# Shaping a nanobody against a DUF982 protein

The target is a bacterial DUF982 domain-containing protein, possibly a single domain of a longer chain. Its site is mostly helical and mixes hydrophobic side chains with acids and amides.

Target sequence: MDRLQFEVPVRIAPAPGLPVEEIYSVEQALDFLQNWPARRQGKIHEAAFNACFGATVDVVKTEDACRAFMTFCRVSGLLAKDMMVPGKRGGEARGLRI

Starting nanobody: EVQLVESGGGLVQAGGSLRLFCAASGFTVTFLESAWLRQAPGKRREWVALIANNGFISYADSVKDRFTISRDNAKNTVSLQMNSLKPEDTAIYFCARRTPSSEILWGQGTQVTVSS

A model of the two together, with the target as the first chain:
Amino acid sequence: MDRLQFEVPVRIAPAPGLPVEEIYSVEQALDFLQNWPARRQGKIHEAAFNACFGATVDVVKTEDACRAFMTFCRVSGLLAKDMMVPGKRGGEARGLRI
Amino acid sequence: EVQLVESGGGLVQAGGSLRLFCAASGFTVTFLESAWLRQAPGKRREWVALIANNGFISYADSVKDRFTISRDNAKNTVSLQMNSLKPEDTAIYFCARRTPSSEILWGQGTQVTVSS
Repeated sequence: MDRLQFEVPVRIAPAPGLPVEEIYSVEQALDFLQNWPARRQGKIHEAAFNACFGATVDVVKTEDACRAFMTFCRVSGLLAKDMMVPGKRGGEARGLRI
Repeated sequence: EVQLVESGGGLVQAGGSLRLFCAASGFTVTFLESAWLRQAPGKRREWVALIANNGFISYADSVKDRFTISRDNAKNTVSLQMNSLKPEDTAIYFCARRTPSSEILWGQGTQVTVSS
């Protein structure tokens, strides 16, 4: 696995009617965070950005960057709806068990 | 070949100020994130300050309100203004900048020594 690849991708629904988007790596997460609207850039956005950048320079573990990015997505209402529904098939989690 | 070159380090008394510069030599490259990191003797490297293309800026808690990162896109430089320096700020300071291909370019480091 690439050092900056997430073990499990973060699945997001950026807007109603758009397809679910999967974020597989720290670099993809940074691109998403950089394009997030400035008016909505608060402390959780900052924490995710810092953790993801820290992973690129090897002072933060990639799994910690993924966790920070997932927290940002959850707080921002971005997590795909099927990931928020209880009762997964056969005990299978679609990458977003917290 | 693009190289990052830091300057502005040196010896300063506690309470003093220094300004570090990081210049890209060669030809102009657009950078995404630019940051200063530091490594004190016997310690792990830590990030200090970060500035992104969209204007996002963040600092490590230990330097907030004392250090200011800035970028001059016309000169393709990033700088770190360090005020109210403390002996615990003594370290080698590194410039790191991410290219559009996600490669990280590093400078050679510049020594900052803060005497008590």

All structures and binding changes here come from computation, and none has been checked by experiment. Numbering runs sequentially along each chain, without an antibody scheme. Substitutions are always in the nanobody, and each variant is built on and compared with the incumbent, the best design so far.

## The rim at target Gln34

What happens on changing glutamate 33 to glutamine, asparagine 54 to serine and serine 102 to glycine? Glu33 rests on target Phe49 and Phe53, Asn54 hydrogen-bonds to the backbone of target Gln34, and Ser102 meets target Glu27.

The set is predicted to strengthen binding and becomes the incumbent. Gln33 keeps both rings and adds a hydrogen bond to target Gln34, while Ser54 loses the backbone bond and Gly102 only grazes the target. A neutral amide may suit the aromatic surface better than a charge.

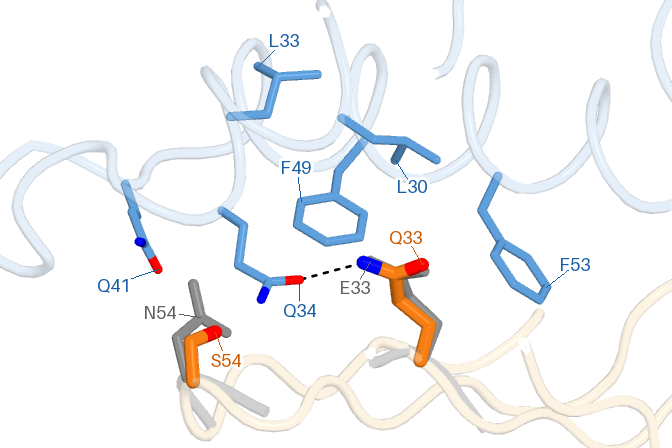
Glutamate 33 to glutamine and asparagine 54 to serine, with old side chains gray, new ones orange, and target residues, including Gln34, Phe49 and Phe53, blue. In every panel, a dashed line is a polar contact in that particular model; the text counts only contacts that most of the models share.

## CDR2 and the helix bearing target Phe49

What about leucine 32 to serine, phenylalanine 56 to arginine, tyrosine 59 to phenylalanine and arginine 98 to isoleucine? Phe56 lies against target His45, Glu46 and Phe49; the others make only glancing contacts.

A large loss is predicted, with no reliable bound structure. Trading a well-packed ring for a flexible charge is one plausible cause.

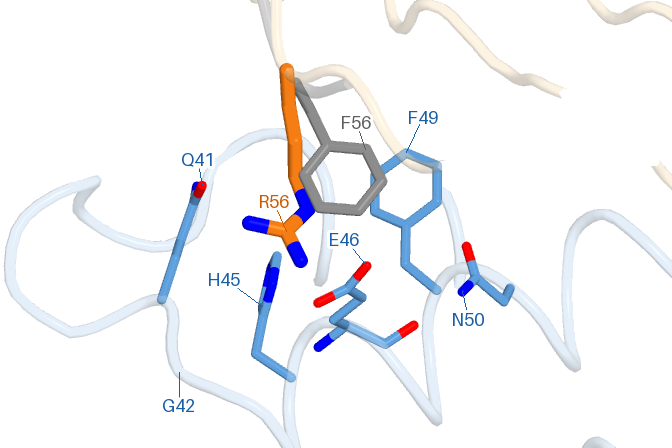
Phenylalanine 56 to arginine, overlaid on the earlier pose beside target His45, Glu46 and Phe49.

How do asparagine 53 to histidine, phenylalanine 56 to valine, serine 58 to glutamine and tyrosine 59 to alanine fare? Flanking the Phe56 contact, Asn53 hydrogen-bonds to target Gln34 and Ser58 to target Glu46 and Asn50, while Tyr59 brushes that glutamate.

The calculation strongly disfavors them and cannot place the nanobody with confidence. Valine probably covers less helix, and glutamine may be too long to reproduce serine's bonds.

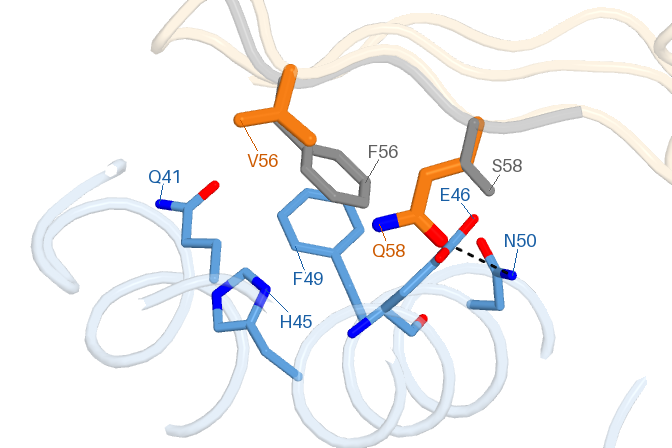
Serine 58 to glutamine and phenylalanine 56 to valine near target Glu46, Phe49 and Asn50.

What follows from leucine 32 to methionine, leucine 50 to proline and serine 58 to aspartate? Leu32 grazes target Gln34, Leu50 covers target Phe49 and Phe53, and Ser58 bonds to target Glu46 and Asn50.

Binding is predicted to weaken greatly, and the nanobody shifts. Met32 reaches target Gln34 and Pro50 meets target Asn50, but the bonds from position 58 disappear, as do those from Gln33 and Asn53 to target Gln34. Proline may distort its strand, and aspartate may repel target Glu46.

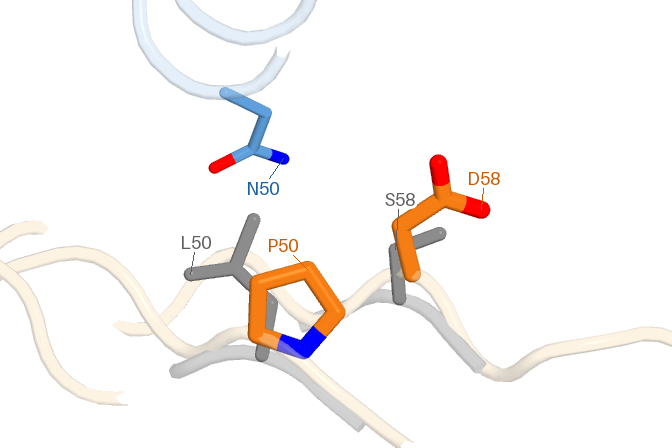
Leucine 50 to proline and serine 58 to aspartate near target Asn50, with the old binder overlaid on the new pose.

What if the substitutions are leucine 32 to tyrosine and leucine 50 to tyrosine? The first leucine skims target Gln34, and the second sits on target Phe49 and Phe53.

The pair brings a large predicted loss. No dependable pose emerges, perhaps because a ring at position 50 crowds the target's phenylalanines.

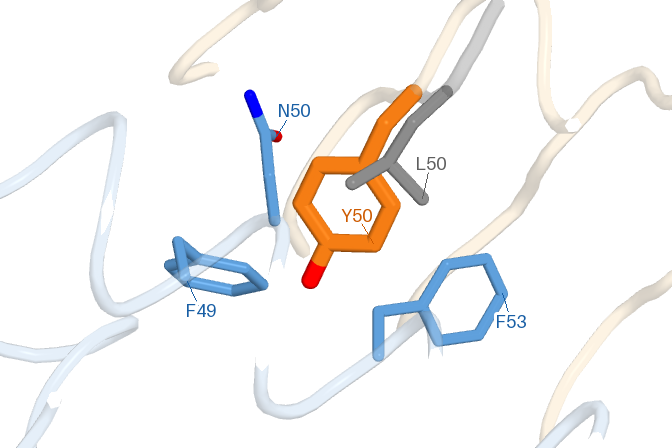
Leucine 50 to tyrosine beside target Phe49, Asn50 and Phe53.

What comes of leucine 32 to glycine, serine 58 to glutamine, tyrosine 59 to glycine and isoleucine 104 to valine? Ser58 bonds to target Glu46 and Asn50, Ile104 touches target Thr56 and Val57, and the others are peripheral.

They are predicted to impair binding severely, leaving the pose uncertain. Serine's bonds are probably lost, and the glycines may loosen the backbone.

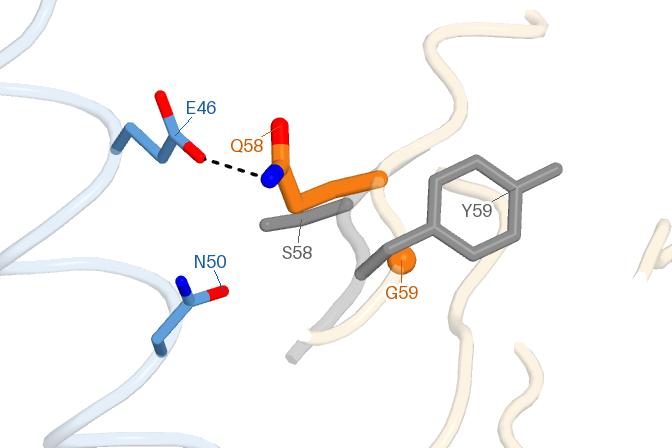
Serine 58 to glutamine and tyrosine 59 to glycine near target Glu46 and Asn50.

How does the interface take glutamine 33 to leucine, alanine 52 to serine and tyrosine 59 to asparagine? Gln33 bonds to target Gln34 and contacts target Phe49 and Phe53; the other two touch lightly.

This variant is disfavored by the calculation. Leu33 keeps the rings and reaches target Leu30, the Leu32 backbone bonds to target Gln34, and Arg98 gains a salt bridge with target Asp31. However, positions 33 and 53 lose their bonds to target Gln34, which may outweigh those additions.

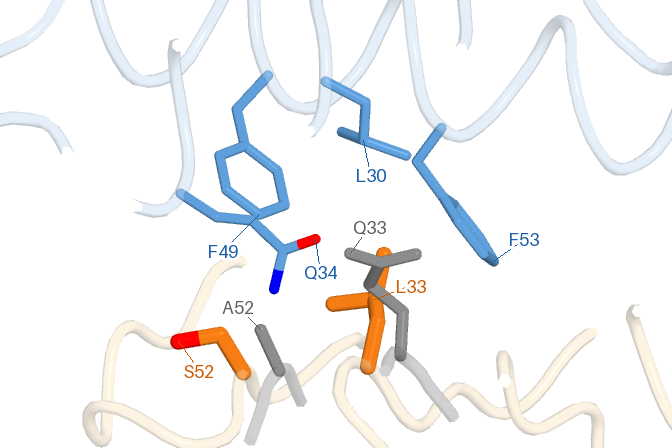
Glutamine 33 to leucine and alanine 52 to serine among target Leu30, Gln34, Phe49 and Phe53.

And serine 54 to isoleucine with serine 58 to asparagine? Ser54 leans on target Gln34, while Ser58 bonds to target Glu46 and Asn50.

The predicted loss is large, and no trustworthy complex results. Even a modestly longer polar group may misfit at position 58, though isoleucine could also be responsible.

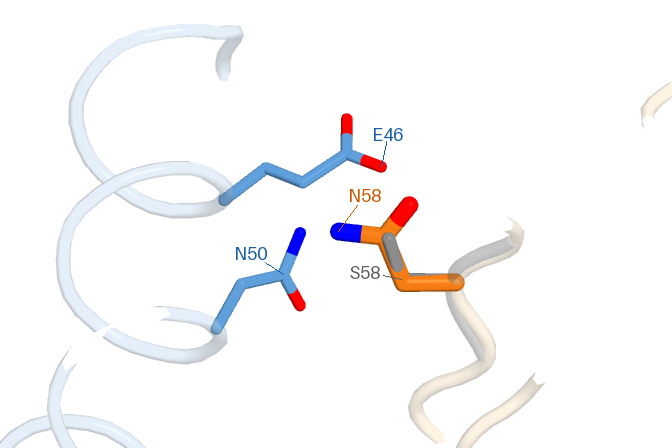
Serine 58 to asparagine, overlaid on the earlier pose beside target Glu46 and Asn50.

## Around target Gln34 and the aromatic patch

What is the effect of leucine 32 to glutamate, asparagine 53 to serine, proline 100 to serine and glutamate 103 to arginine? Leu32 grazes target Gln34 and Asn53 bonds to it; the CDR3 pair has no steady target contact.

The combination is predicted to improve binding and is carried forward. Glu32 adds a hydrogen bond to target Gln34, Ser53 preserves one, and Gln33 and Arg98 settle against target Leu30, although Ile104 leaves target Thr56. Fuller bonding around the glutamine may help; the contacts suggest no role for the CDR3 substitutions.

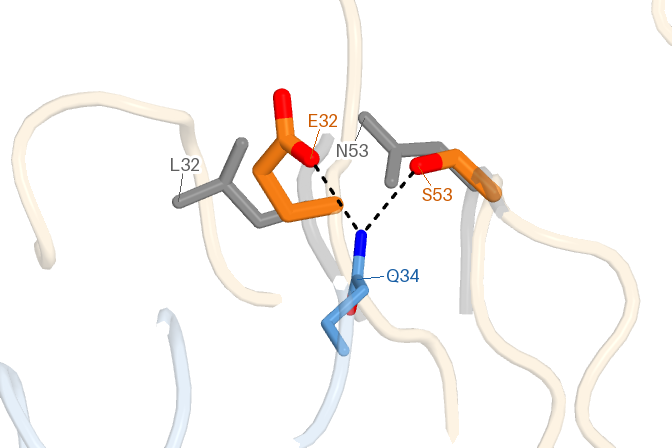
Asparagine 53 to serine and leucine 32 to glutamate around target Gln34.

Where do leucine 50 to isoleucine and serine 54 to asparagine lead? Leu50 contacts target Phe49 and Phe53, and Ser54 rests on target Gln34.

They give a predicted gain and form the new incumbent. Ile50 keeps target Phe53 and exchanges target Phe49 for Asn50, Asn54 restores the bond to the target Gln34 backbone, and framework Leu37 reaches target Val59. Either the different branching or the recovered bond could account for it.

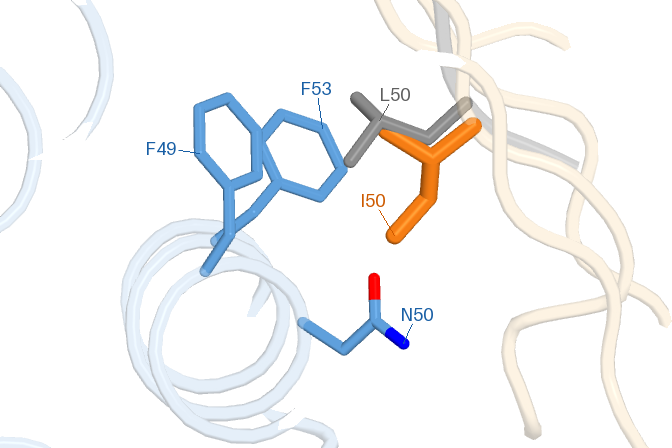
Leucine 50 to isoleucine beside target Phe49, Asn50 and Phe53.

What of asparagine 54 to serine, serine 58 to glutamate and glycine 102 to arginine? Asn54 bonds to target Gln34 and Ser58 to target Glu46 and Asn50, while Gly102 skims target Glu27.

Binding is predicted to weaken sharply, with no clear docking arrangement. Glutamate would put a longer, negative side chain beside target Glu46, a likely mismatch.

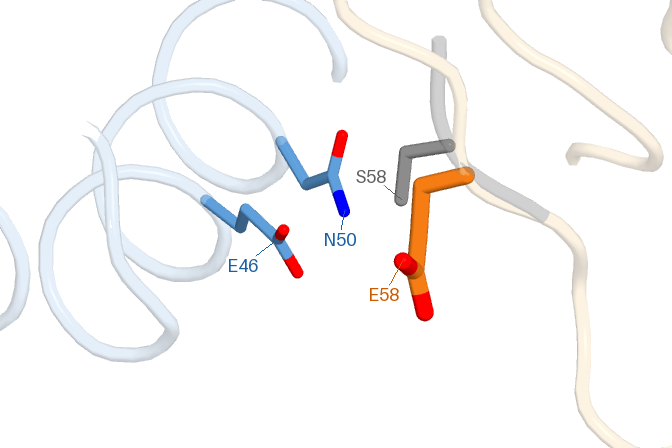
Serine 58 to glutamate near target Glu46 and Asn50.

How do glutamine 33 to tyrosine, serine 53 to histidine and phenylalanine 56 to valine compare? Gln33 touches target Leu30, Phe49 and Phe53 and, like Ser53, bonds to target Gln34. Phe56 covers target His45, Glu46 and Phe49.

The calculation heavily disfavors the variant and leaves its placement unresolved. The new rings may crowd target Gln34 while valine leaves the helix underpacked.

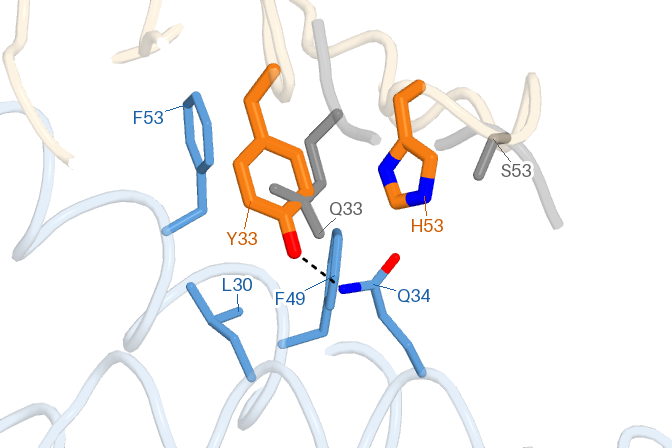
Glutamine 33 to tyrosine and serine 53 to histidine among target Leu30, Gln34, Phe49 and Phe53.

## CDR3 and the central contacts

What results from alanine 52 to phenylalanine, asparagine 54 to phenylalanine, arginine 98 to lysine and glycine 102 to leucine? Ala52 abuts target Phe49, Asn54 bonds to target Gln34, and Gly102 grazes target Glu27. Arg98 lies on target Leu30 and forms a salt bridge with target Asp31.

A large loss is predicted, without a credible pose. Lysine keeps the charge, so added bulk elsewhere seems the likelier cause.

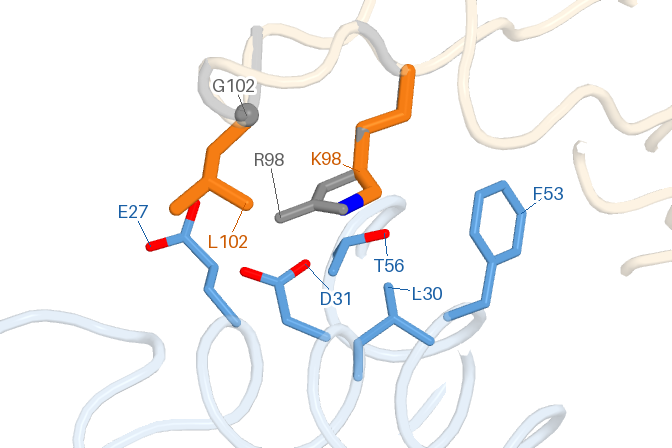
Arginine 98 to lysine and glycine 102 to leucine, overlaid on the earlier pose near target Glu27, Leu30 and Asp31.

What happens with glutamate 32 to proline, isoleucine 50 to leucine and asparagine 54 to serine? Glu32 bonds to target Gln34 through both backbone and side chain, Asn54 bonds to that residue's backbone, and Ile50 touches target Asn50 and Phe53.

Together they are predicted to impair binding greatly. Leu50 returns to target Phe49 and Phe53, while positions 32 and 54 lose their hydrogen bonds. Undoing a previously favored pair probably contributes, as may proline's lack of a backbone NH and a polar side chain.

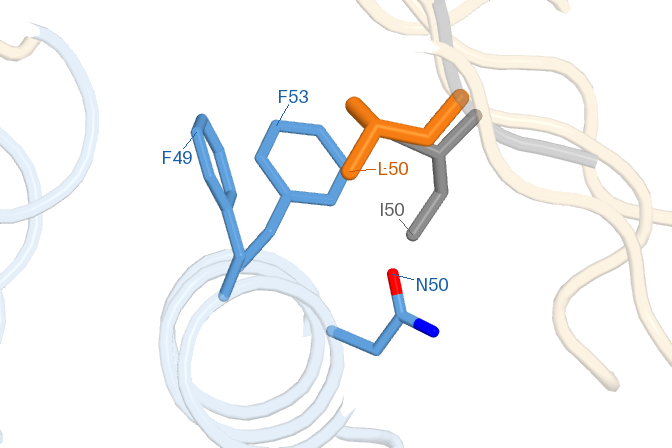
Isoleucine 50 to leucine beside target Phe49, Asn50 and Phe53.

What about isoleucine 50 to leucine, alanine 52 to isoleucine and asparagine 54 to methionine? Ile50 meets target Asn50 and Phe53, Ala52 target Phe49, and Asn54 target Gln34.

The result is a steep predicted loss and an uncertain pose. Earlier incumbents carry Leu50, so crowding at position 52 or the missing amide at 54 is more suspect.

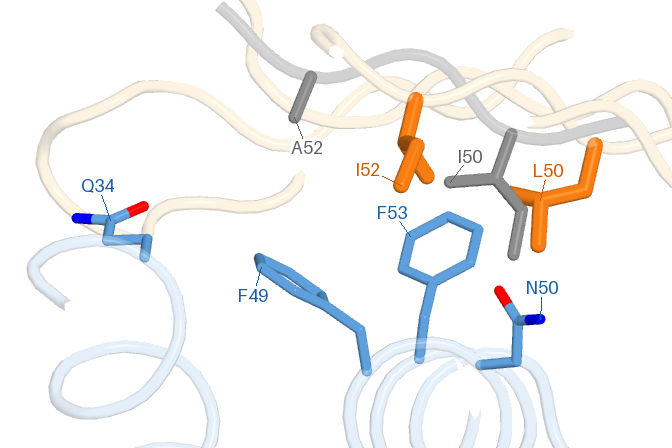
Isoleucine 50 to leucine and alanine 52 to isoleucine near target Gln34, Phe49 and Phe53.

How do isoleucine 50 to glycine, phenylalanine 56 to glycine and glycine 102 to leucine fare? Ile50 and Phe56 line the target helix from His45 to Phe53, and Gly102 brushes target Glu27.

They are strongly disfavored by the calculation, which finds no convincing complex. The glycines probably strip away much of the central hydrophobic contact.

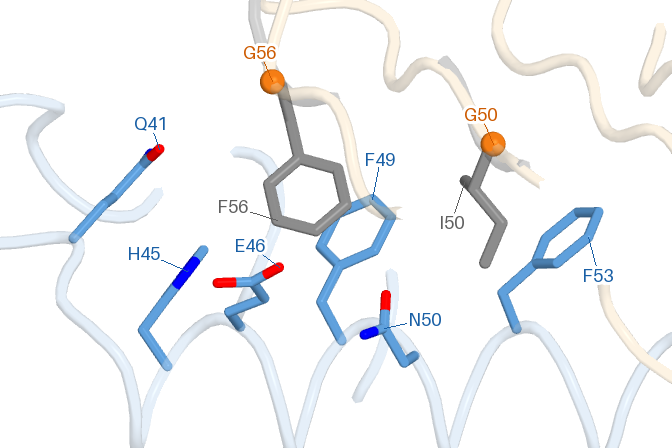
Phenylalanine 56 to glycine and isoleucine 50 to glycine, overlaid on the earlier pose along target His45, Phe49 and Phe53.

What follows from isoleucine 50 to glutamate, phenylalanine 56 to isoleucine, isoleucine 57 to alanine and arginine 98 to asparagine? Ile50 and Phe56 cover that same helix, Ile57 grazes target Glu46, and Arg98 engages target Leu30 and Asp31.

Binding is predicted to weaken markedly, and the pose is unsettled. Burying a charge, removing a ring and giving up a salt bridge could each contribute.

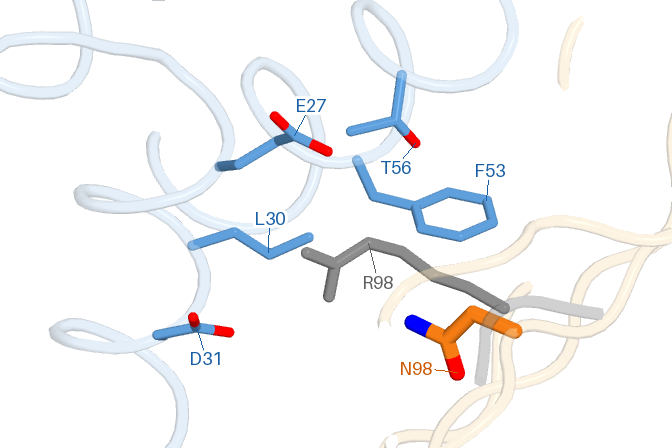
Arginine 98 to asparagine, overlaid on the earlier pose near target Leu30 and Asp31.

## The whole interface

The best design carries Glu32, Gln33, Ile50, Ser53, Ser100, Gly102 and Arg103, with the original Asn54 restored. It shows a large predicted gain over the start, and its interface is modelled with confidence.

Final nanobody: EVQLVESGGGLVQAGGSLRLFCAASGFTVTFEQSAWLRQAPGKRREWVAIIASNGFISYADSVKDRFTISRDNAKNTVSLQMNSLKPEDTAIYFCARRTSSGRILWGQGTQVTVSS

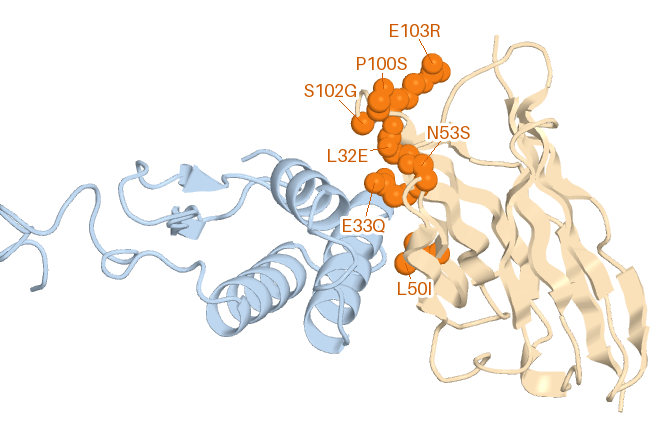
The final complex, with the target pale blue, the nanobody pale orange and side chains that differ from the start as orange spheres.

Because substitutions come in groups, preferences at single positions remain inferences. The predictions favor hydrophobic cover for the helix bearing target Phe49 and Phe53: an aromatic ring at nanobody position 56, a branched aliphatic side chain at 50 and a small alanine at 52. Nanobody Ala35, Leu37, Trp47, Ile104 and Trp106 extend that cover toward target Val57.

Around this patch they favor well-fitted polar partners. Nanobody Glu32, Gln33, Ser53 and Asn54 hydrogen-bond to target Gln34, the short hydroxyl side chain of Ser58 links target Glu46 and Asn50, and Arg98 pairs with target Asp31. They disfavor variants that lengthen or charge position 58, remove the ring at 56, add bulk at 52, or put proline, glycine, tyrosine or glutamate at 50.